Fitting a minibinder to a Geobacter iron-sulfur protein

The starting design was an 81-residue minibinder that laid two helices against its target, the putative iron-sulfur cluster-binding subunit of a Geobacter periplasmic nitrate reductase, or possibly one domain of it. All structures and outcomes here were computed, and no affinity was measured.

Target sequence: MAGRWFLFRFLSGYWSAARNIGAATPVCRPPRFKETASGSCGDCTACRDACPSAIIVRDFARKGPHLDFFQGRCTFCYLCAGACPKGILTLPNEGERMVIGRARLIRDRCLVREGCSVCIERCPEGALTLIFGRTIRVSKRKCTGCGGCRHVCPAKPNAMSIEPLNG

Starting binder sequence: QKEAILRIIDEDGKEKYLNFIYEDGKLTLKGAVTPKNEEEREEAIKDFIRSVIRVDDGTDGDVDEDEVDELYEEFLIMLSQ

The predicted pose of the binder on its target:
Amino acid sequence: MAGRWFLFRFLSGYWSAARNIGAATPVCRPPRFKETASGSCGDCTACRDACPSAIIVRDFARKGPHLDFFQGRCTFCYLCAGACPKGILTLPNEGERMVIGRARLIRDRCLVREGCSVCIERCPEGALTLIFGRTIRVSKRKCTGCGGCRHVCPAKPNAMSIEPLNG
Amino acid sequence: QKEAILRIIDEDGKEKYLNFIYEDGKLTLKGAVTPKNEEEREEAIKDFIRSVIRVDDGTDGDVDEDEVDELYEEFLIMLSQ
């Protein structure tokens, strides 16, 4: 057998092109956020104050809360929903699977070809797979958008983007 | 369950693609393809990629063909190195 051969383990990667950046850019929301009521949040910070991962951000340029995964990920604890006084964040129905975003790999920033596998090891849903020793596939079926992969990514700038749904 | 592909080039320069399933410490041959032309080679590789996607997603359903095309380009880059 004189050929070149390839072994690859069951791993995946995900990628997408950048689109519109600017006005009306959607943001990641806490789970079960009622987008149509975003203007009713006003200056309330109850959800931000309740989040144990400290990932909920309130700023005046946006109506309602958004997520920043610098300090952590969403653990789907729903403490933010329990703290919301206006019913804009609600508790999930029994057995409801929540998806709050989609991870996307920015391939030219990723250190996977230098041996990095941190996001793969830390994904709680097993949604990230190394493909061909070259890229990381994100399973759209398994990813919840929790932000864990972005939180742990060592690349500078960060190689993981968490995209809002329908954005 | 994991999948693997082995590319063999024999002494005549002909390519053969062997697909394996790795499960519980056992490597089982799933199938083999000897493509006759570039079109068959591309499709054999893409069929492997579809299998990888299905296993990774845990489904037997349809795959996103745009994703198949994207992973095929990554496969070609790997081969060129």

The binder's Asp56 and Asp57, on the first helix, and Glu67, on the second, formed salt bridges with the target's Arg137. Farther along the second helix, Glu74 paired with target Arg107 and Arg134. Binder residues Ile49, Phe75 and Met78 gathered around the target's Phe132, while the binder's first strand touched Trp5 and Phe6 near the target's N-terminus.

The first step put tryptophan in place of Glu3, aspartate in place of Glu67 and histidine in place of Met78. Predicted affinity was about the same, so the working design, the best so far, stayed as it was. In a shifted pose, Trp3 lay against target Ile131 and made backbone hydrogen bonds with Leu130 and Phe132. Asp67 kept the salt bridge to Arg137, while His78 touched Arg134 but gave up methionine's contacts with Phe6 and Phe132. Gains and losses may have cancelled.

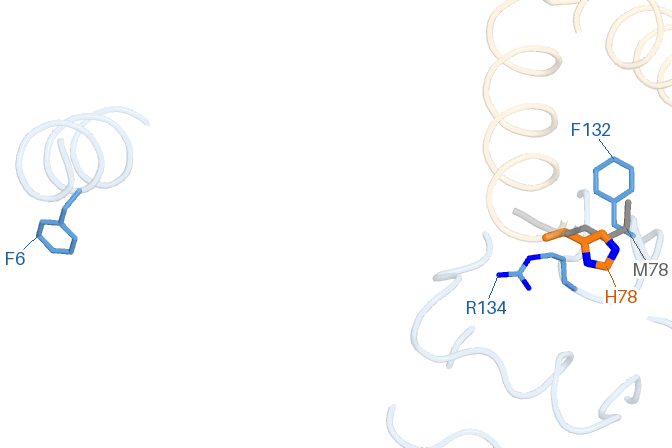
Histidine in place of Met78 near target Phe6, Phe132 and Arg134, with the old side chain gray, the new one orange and target residues blue. Dashes in these pictures mark polar contacts in a single prediction; a bond that most other predictions lack is treated as absent in the text.

Next came lysine in place of Glu67, which ranked far lower. The glutamate had paired with target Arg137, and the variant could not be placed reliably on the target. Setting a positive charge where a negative one had faced an arginine was the likely problem.

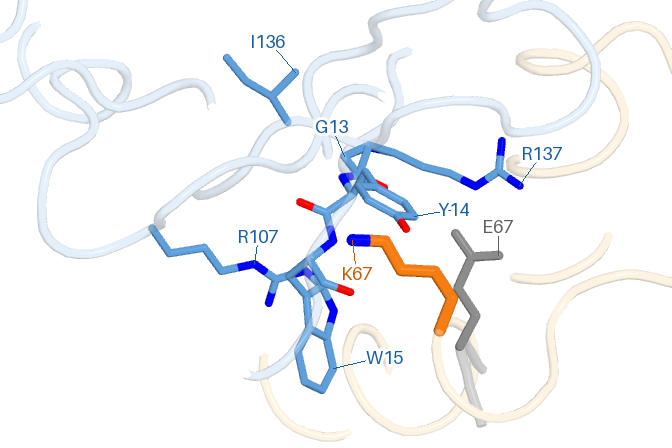
Lysine in place of Glu67, overlaid on the earlier pose, with target residues including Arg107, Ile136 and Arg137.

Lysine in place of Arg7, on the first strand, left computed binding about level. The arginine had rested on target Phe6, whereas the lysine found no lasting partner as the pose shifted. That contact appeared dispensable.

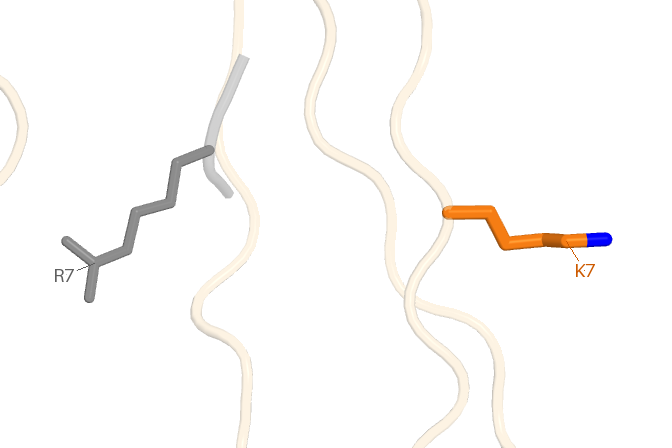
Lysine in place of Arg7, with the old binder overlaid on the new pose and no target residue near enough to draw.

On the same strand, glutamate in place of Lys2 also ranked about the same. The pose moved, but neither side chain held on to the target, which probably explains why reversing this charge mattered so little.

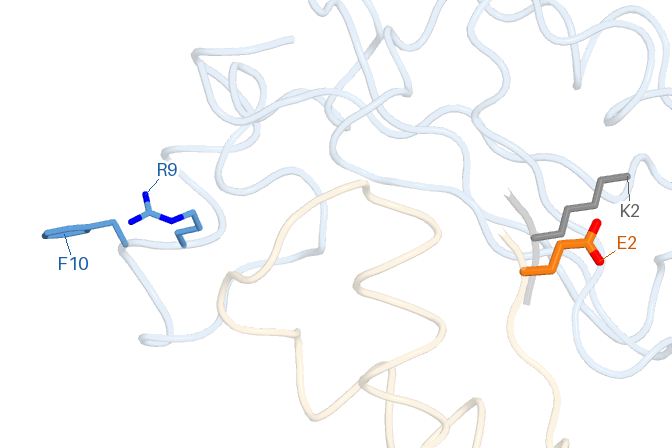
Glutamate in place of Lys2, with target Arg9 and Phe10.

The fifth step combined leucine in place of Ile8 with asparagine in place of Phe75, and came out behind in the prediction. Ile8 had only grazed target Met1 and Gly3, while Phe75 had packed against Phe132. The variant had no dependable pose. Polar asparagine seemed a poor partner for an aromatic ring, though the leucine could have contributed too.

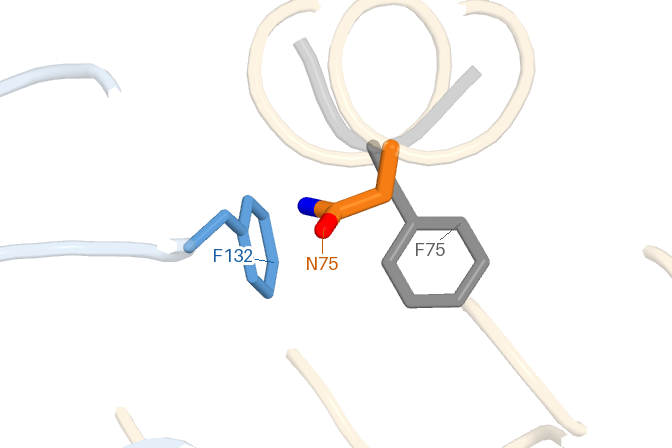
Asparagine in place of Phe75, overlaid on the earlier pose beside target Phe132.

With proline in place of Glu67, computed binding went down, and the binder's position was again uncertain. Proline cannot form the salt bridge to target Arg137, and it may also have disturbed the second helix.

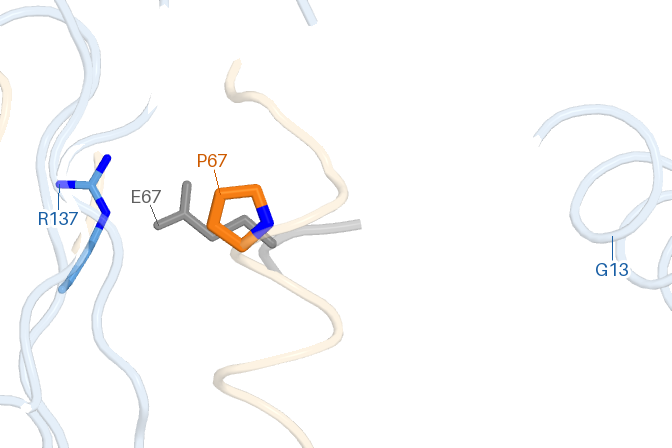
Proline in place of Glu67, with target Gly13 and Arg137.

Valine in place of Phe75 made little difference to predicted affinity and was not kept. The smaller side chain still packed against target Phe132, although the pose shifted and binder Glu74 lost its salt bridge to Arg107. A nonpolar contact apparently sufficed here, even without a ring.

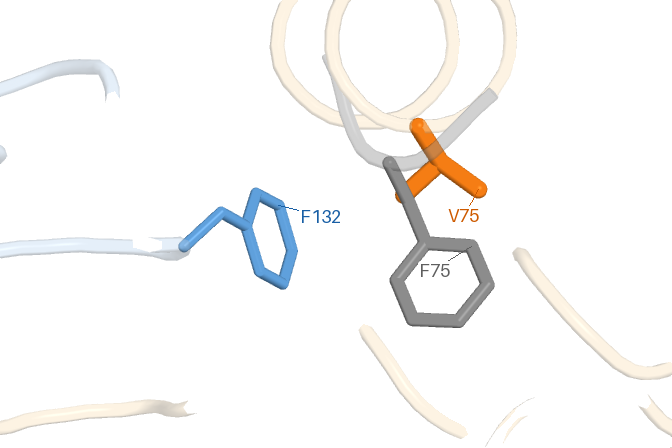
Valine in place of Phe75, beside target Phe132.

The eighth step put phenylalanine in place of Glu70 and tyrosine in place of Phe75. The pair ranked far higher and became the working design. Glu70 had made no consistent contact, but Phe70 lay against target Arg107 and Thr135, and Tyr75 preserved the packing on Phe132. The pose adjusted too: binder Asp56 traded hydrogen bonds with Thr129 and Lys142 for a backbone hydrogen bond with Ser139, and Asp57 moved its hydrogen bond from Ser139 to the backbone of Lys140. The new ring at 70 was a plausible source of the gain, since aromatic faces pack well on arginine, but neither swap was tried alone.

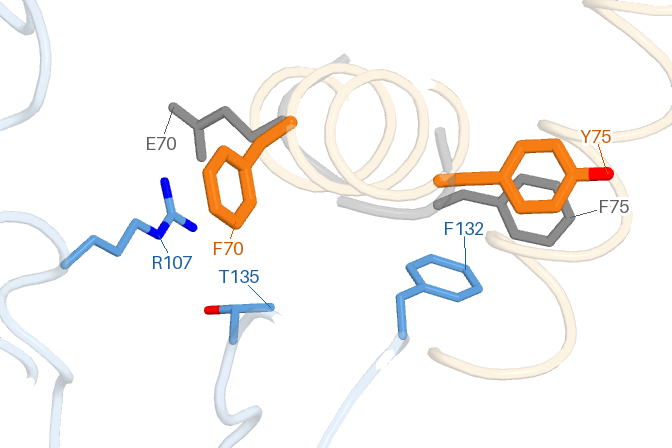
Phenylalanine in place of Glu70 and tyrosine in place of Phe75, with the old binder overlaid on the new pose and target Arg107, Phe132 and Thr135.

Tyrosine in place of Glu74 was expected to hurt badly. In the working design, the glutamate leaned on target Arg134 and formed a salt bridge with it. The tyrosine variant settled into no trustworthy pose, suggesting that a bulky neutral ring could not stand in for that charge pair.

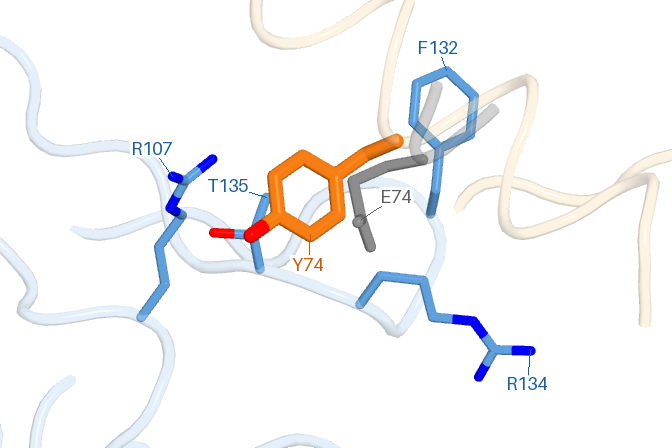
Tyrosine in place of Glu74, with target Arg107, Phe132, Arg134 and Thr135.

On the first helix, phenylalanine in place of Val52 raised predicted affinity and was carried forward. Valine had made no regular contact, while the longer phenylalanine reached target Ile131 and Arg137. Binder Glu74 also picked up a salt bridge to Arg113. This swap came alone, so the gain was its own, probably because the ring covered nonpolar surface that valine could not reach.

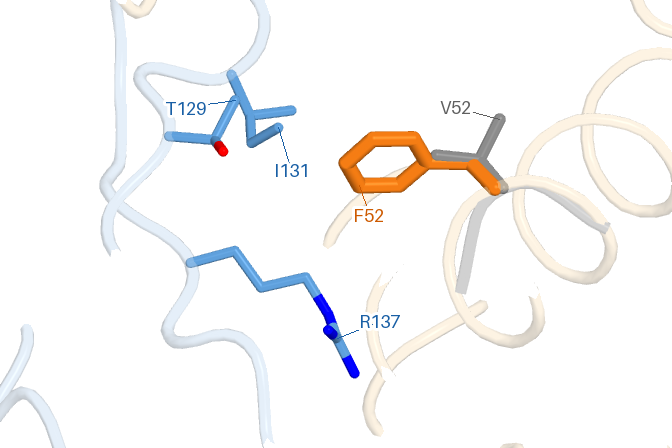
Phenylalanine in place of Val52, with target Thr129, Ile131 and Arg137.

The next step paired tryptophan in place of Ile53 with tyrosine in place of Glu74, and came out far behind in the prediction. Ile53 had packed on target Arg137, and Glu74 had bridged Arg113 and Arg134. No reliable pose emerged. Tyr74 had already been costly by itself, so this said little about the tryptophan.

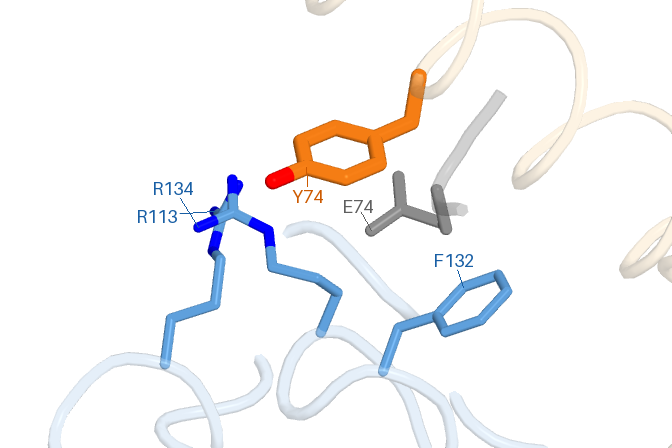
Tyrosine in place of Glu74, with target Arg113, Phe132 and Arg134.

Alanine in place of Met78 ranked about level, leaving the working design unchanged. Methionine had touched target Phe132, and alanine touched Arg134 instead. Elsewhere, binder Tyr22 met Thr129, and Leu27 made a backbone hydrogen bond with Phe132. As with histidine earlier, the long nonpolar side chain seemed replaceable.

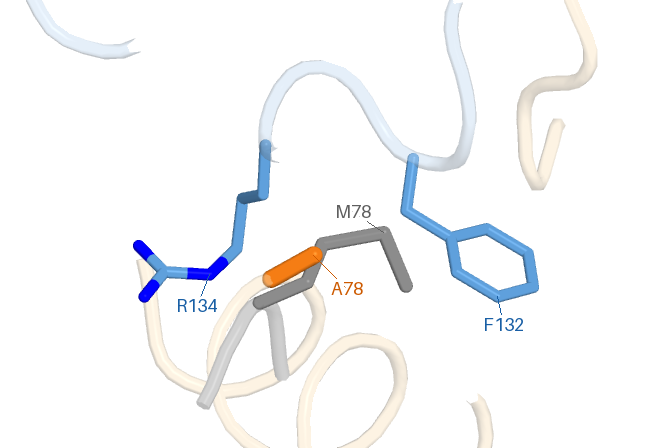
Alanine in place of Met78, with target Phe132 and Arg134.

Another step introduced methionine in place of Gly25, tyrosine in place of Glu67 and asparagine in place of Phe70. Computed binding fell sharply. Met25, in a loop that had stayed clear of the target, packed on Ile120 and Gly126 and made a backbone hydrogen bond with Leu130. However, Tyr67 offered target Arg137 a hydrogen bond and packing instead of a salt bridge, and Asn70 merely brushed Arg107. Losing the charge, the ring or both probably outweighed the new contacts.

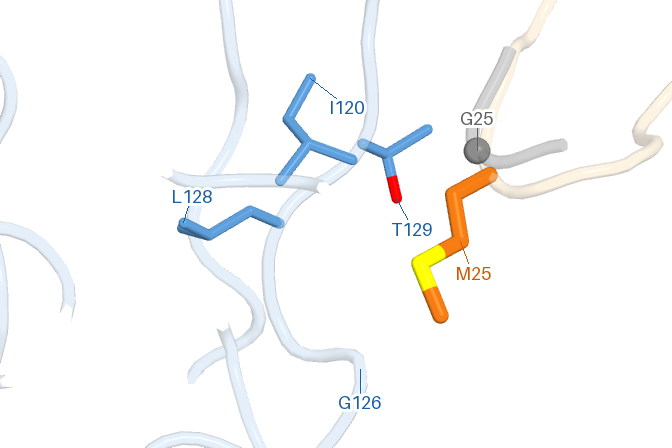
Methionine in place of Gly25, with target Ile120, Gly126, Leu128 and Thr129.

Tyrosine in place of Leu27, leucine in place of Glu74 and leucine in place of Tyr75 together ranked much lower. Position 27 stayed off the target, and Leu75 still met Phe132. Leu74 packed against target Phe132, Arg134 and Thr135, but could not keep the salt bridges to Arg113 and Arg134. That loss was the likeliest cause, in line with the Tyr74 result, although the swaps were not separated.

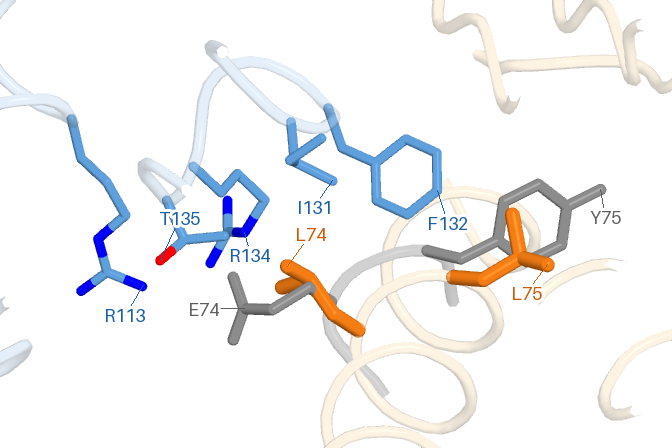
Leucine in place of both Glu74 and Tyr75, with target residues including Arg113, Phe132 and Arg134.

The fifteenth step put lysine in place of Asp10, glycine in place of Asp12 and tyrosine in place of Phe20. It came out ahead in the prediction, and all three swaps were kept. None of these strand and loop positions held a contact with the target before or after. Binder Ile49 regained its packing on Phe132, but the contacts did not really explain the gain.

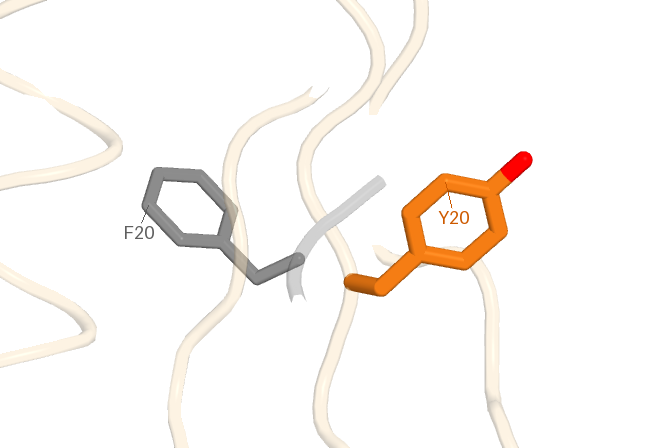
Tyrosine in place of Phe20, with the old binder overlaid on the new pose and no target residue close enough to show.

That design was the best overall, ranking far above the start with a confidently predicted interface. It carried Lys10, Gly12, Tyr20, Phe52, Phe70 and Tyr75.

Final binder sequence: QKEAILRIIKEGGKEKYLNYIYEDGKLTLKGAVTPKNEEEREEAIKDFIRSFIRVDDGTDGDVDEDEVDFLYEEYLIMLSQ

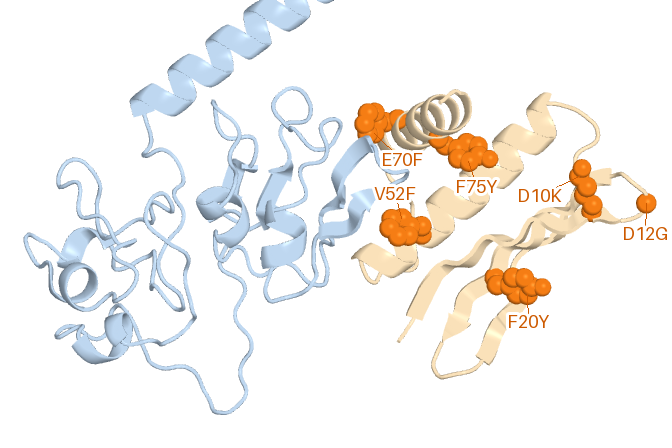
The final complex, with the target pale blue, the binder pale orange and side chains that differ from the start as orange spheres.

For this arginine-rich site, the predictions favored acidic side chains with aromatic packing beside them. Binder position 67 wanted an acid facing target Arg137, either glutamate or apparently aspartate, and position 74 wanted glutamate facing Arg134. Asp56 and Asp57 also paired with Arg137, though they were never varied. Phenylalanine was favored at 52, over target Thr129, Ile131 and Arg137, and the best designs had another at 70, over Arg107 and Thr135, alongside tyrosine at 75. Position 75 seemed to need a side chain able to pack on target Phe132, while 2, 7 and 78 were forgiving. The predictions argued against trading the acids at 67 or 74 for neutral or positive residues, even when that added packing, and more tentatively against asparagine at 70 or 75.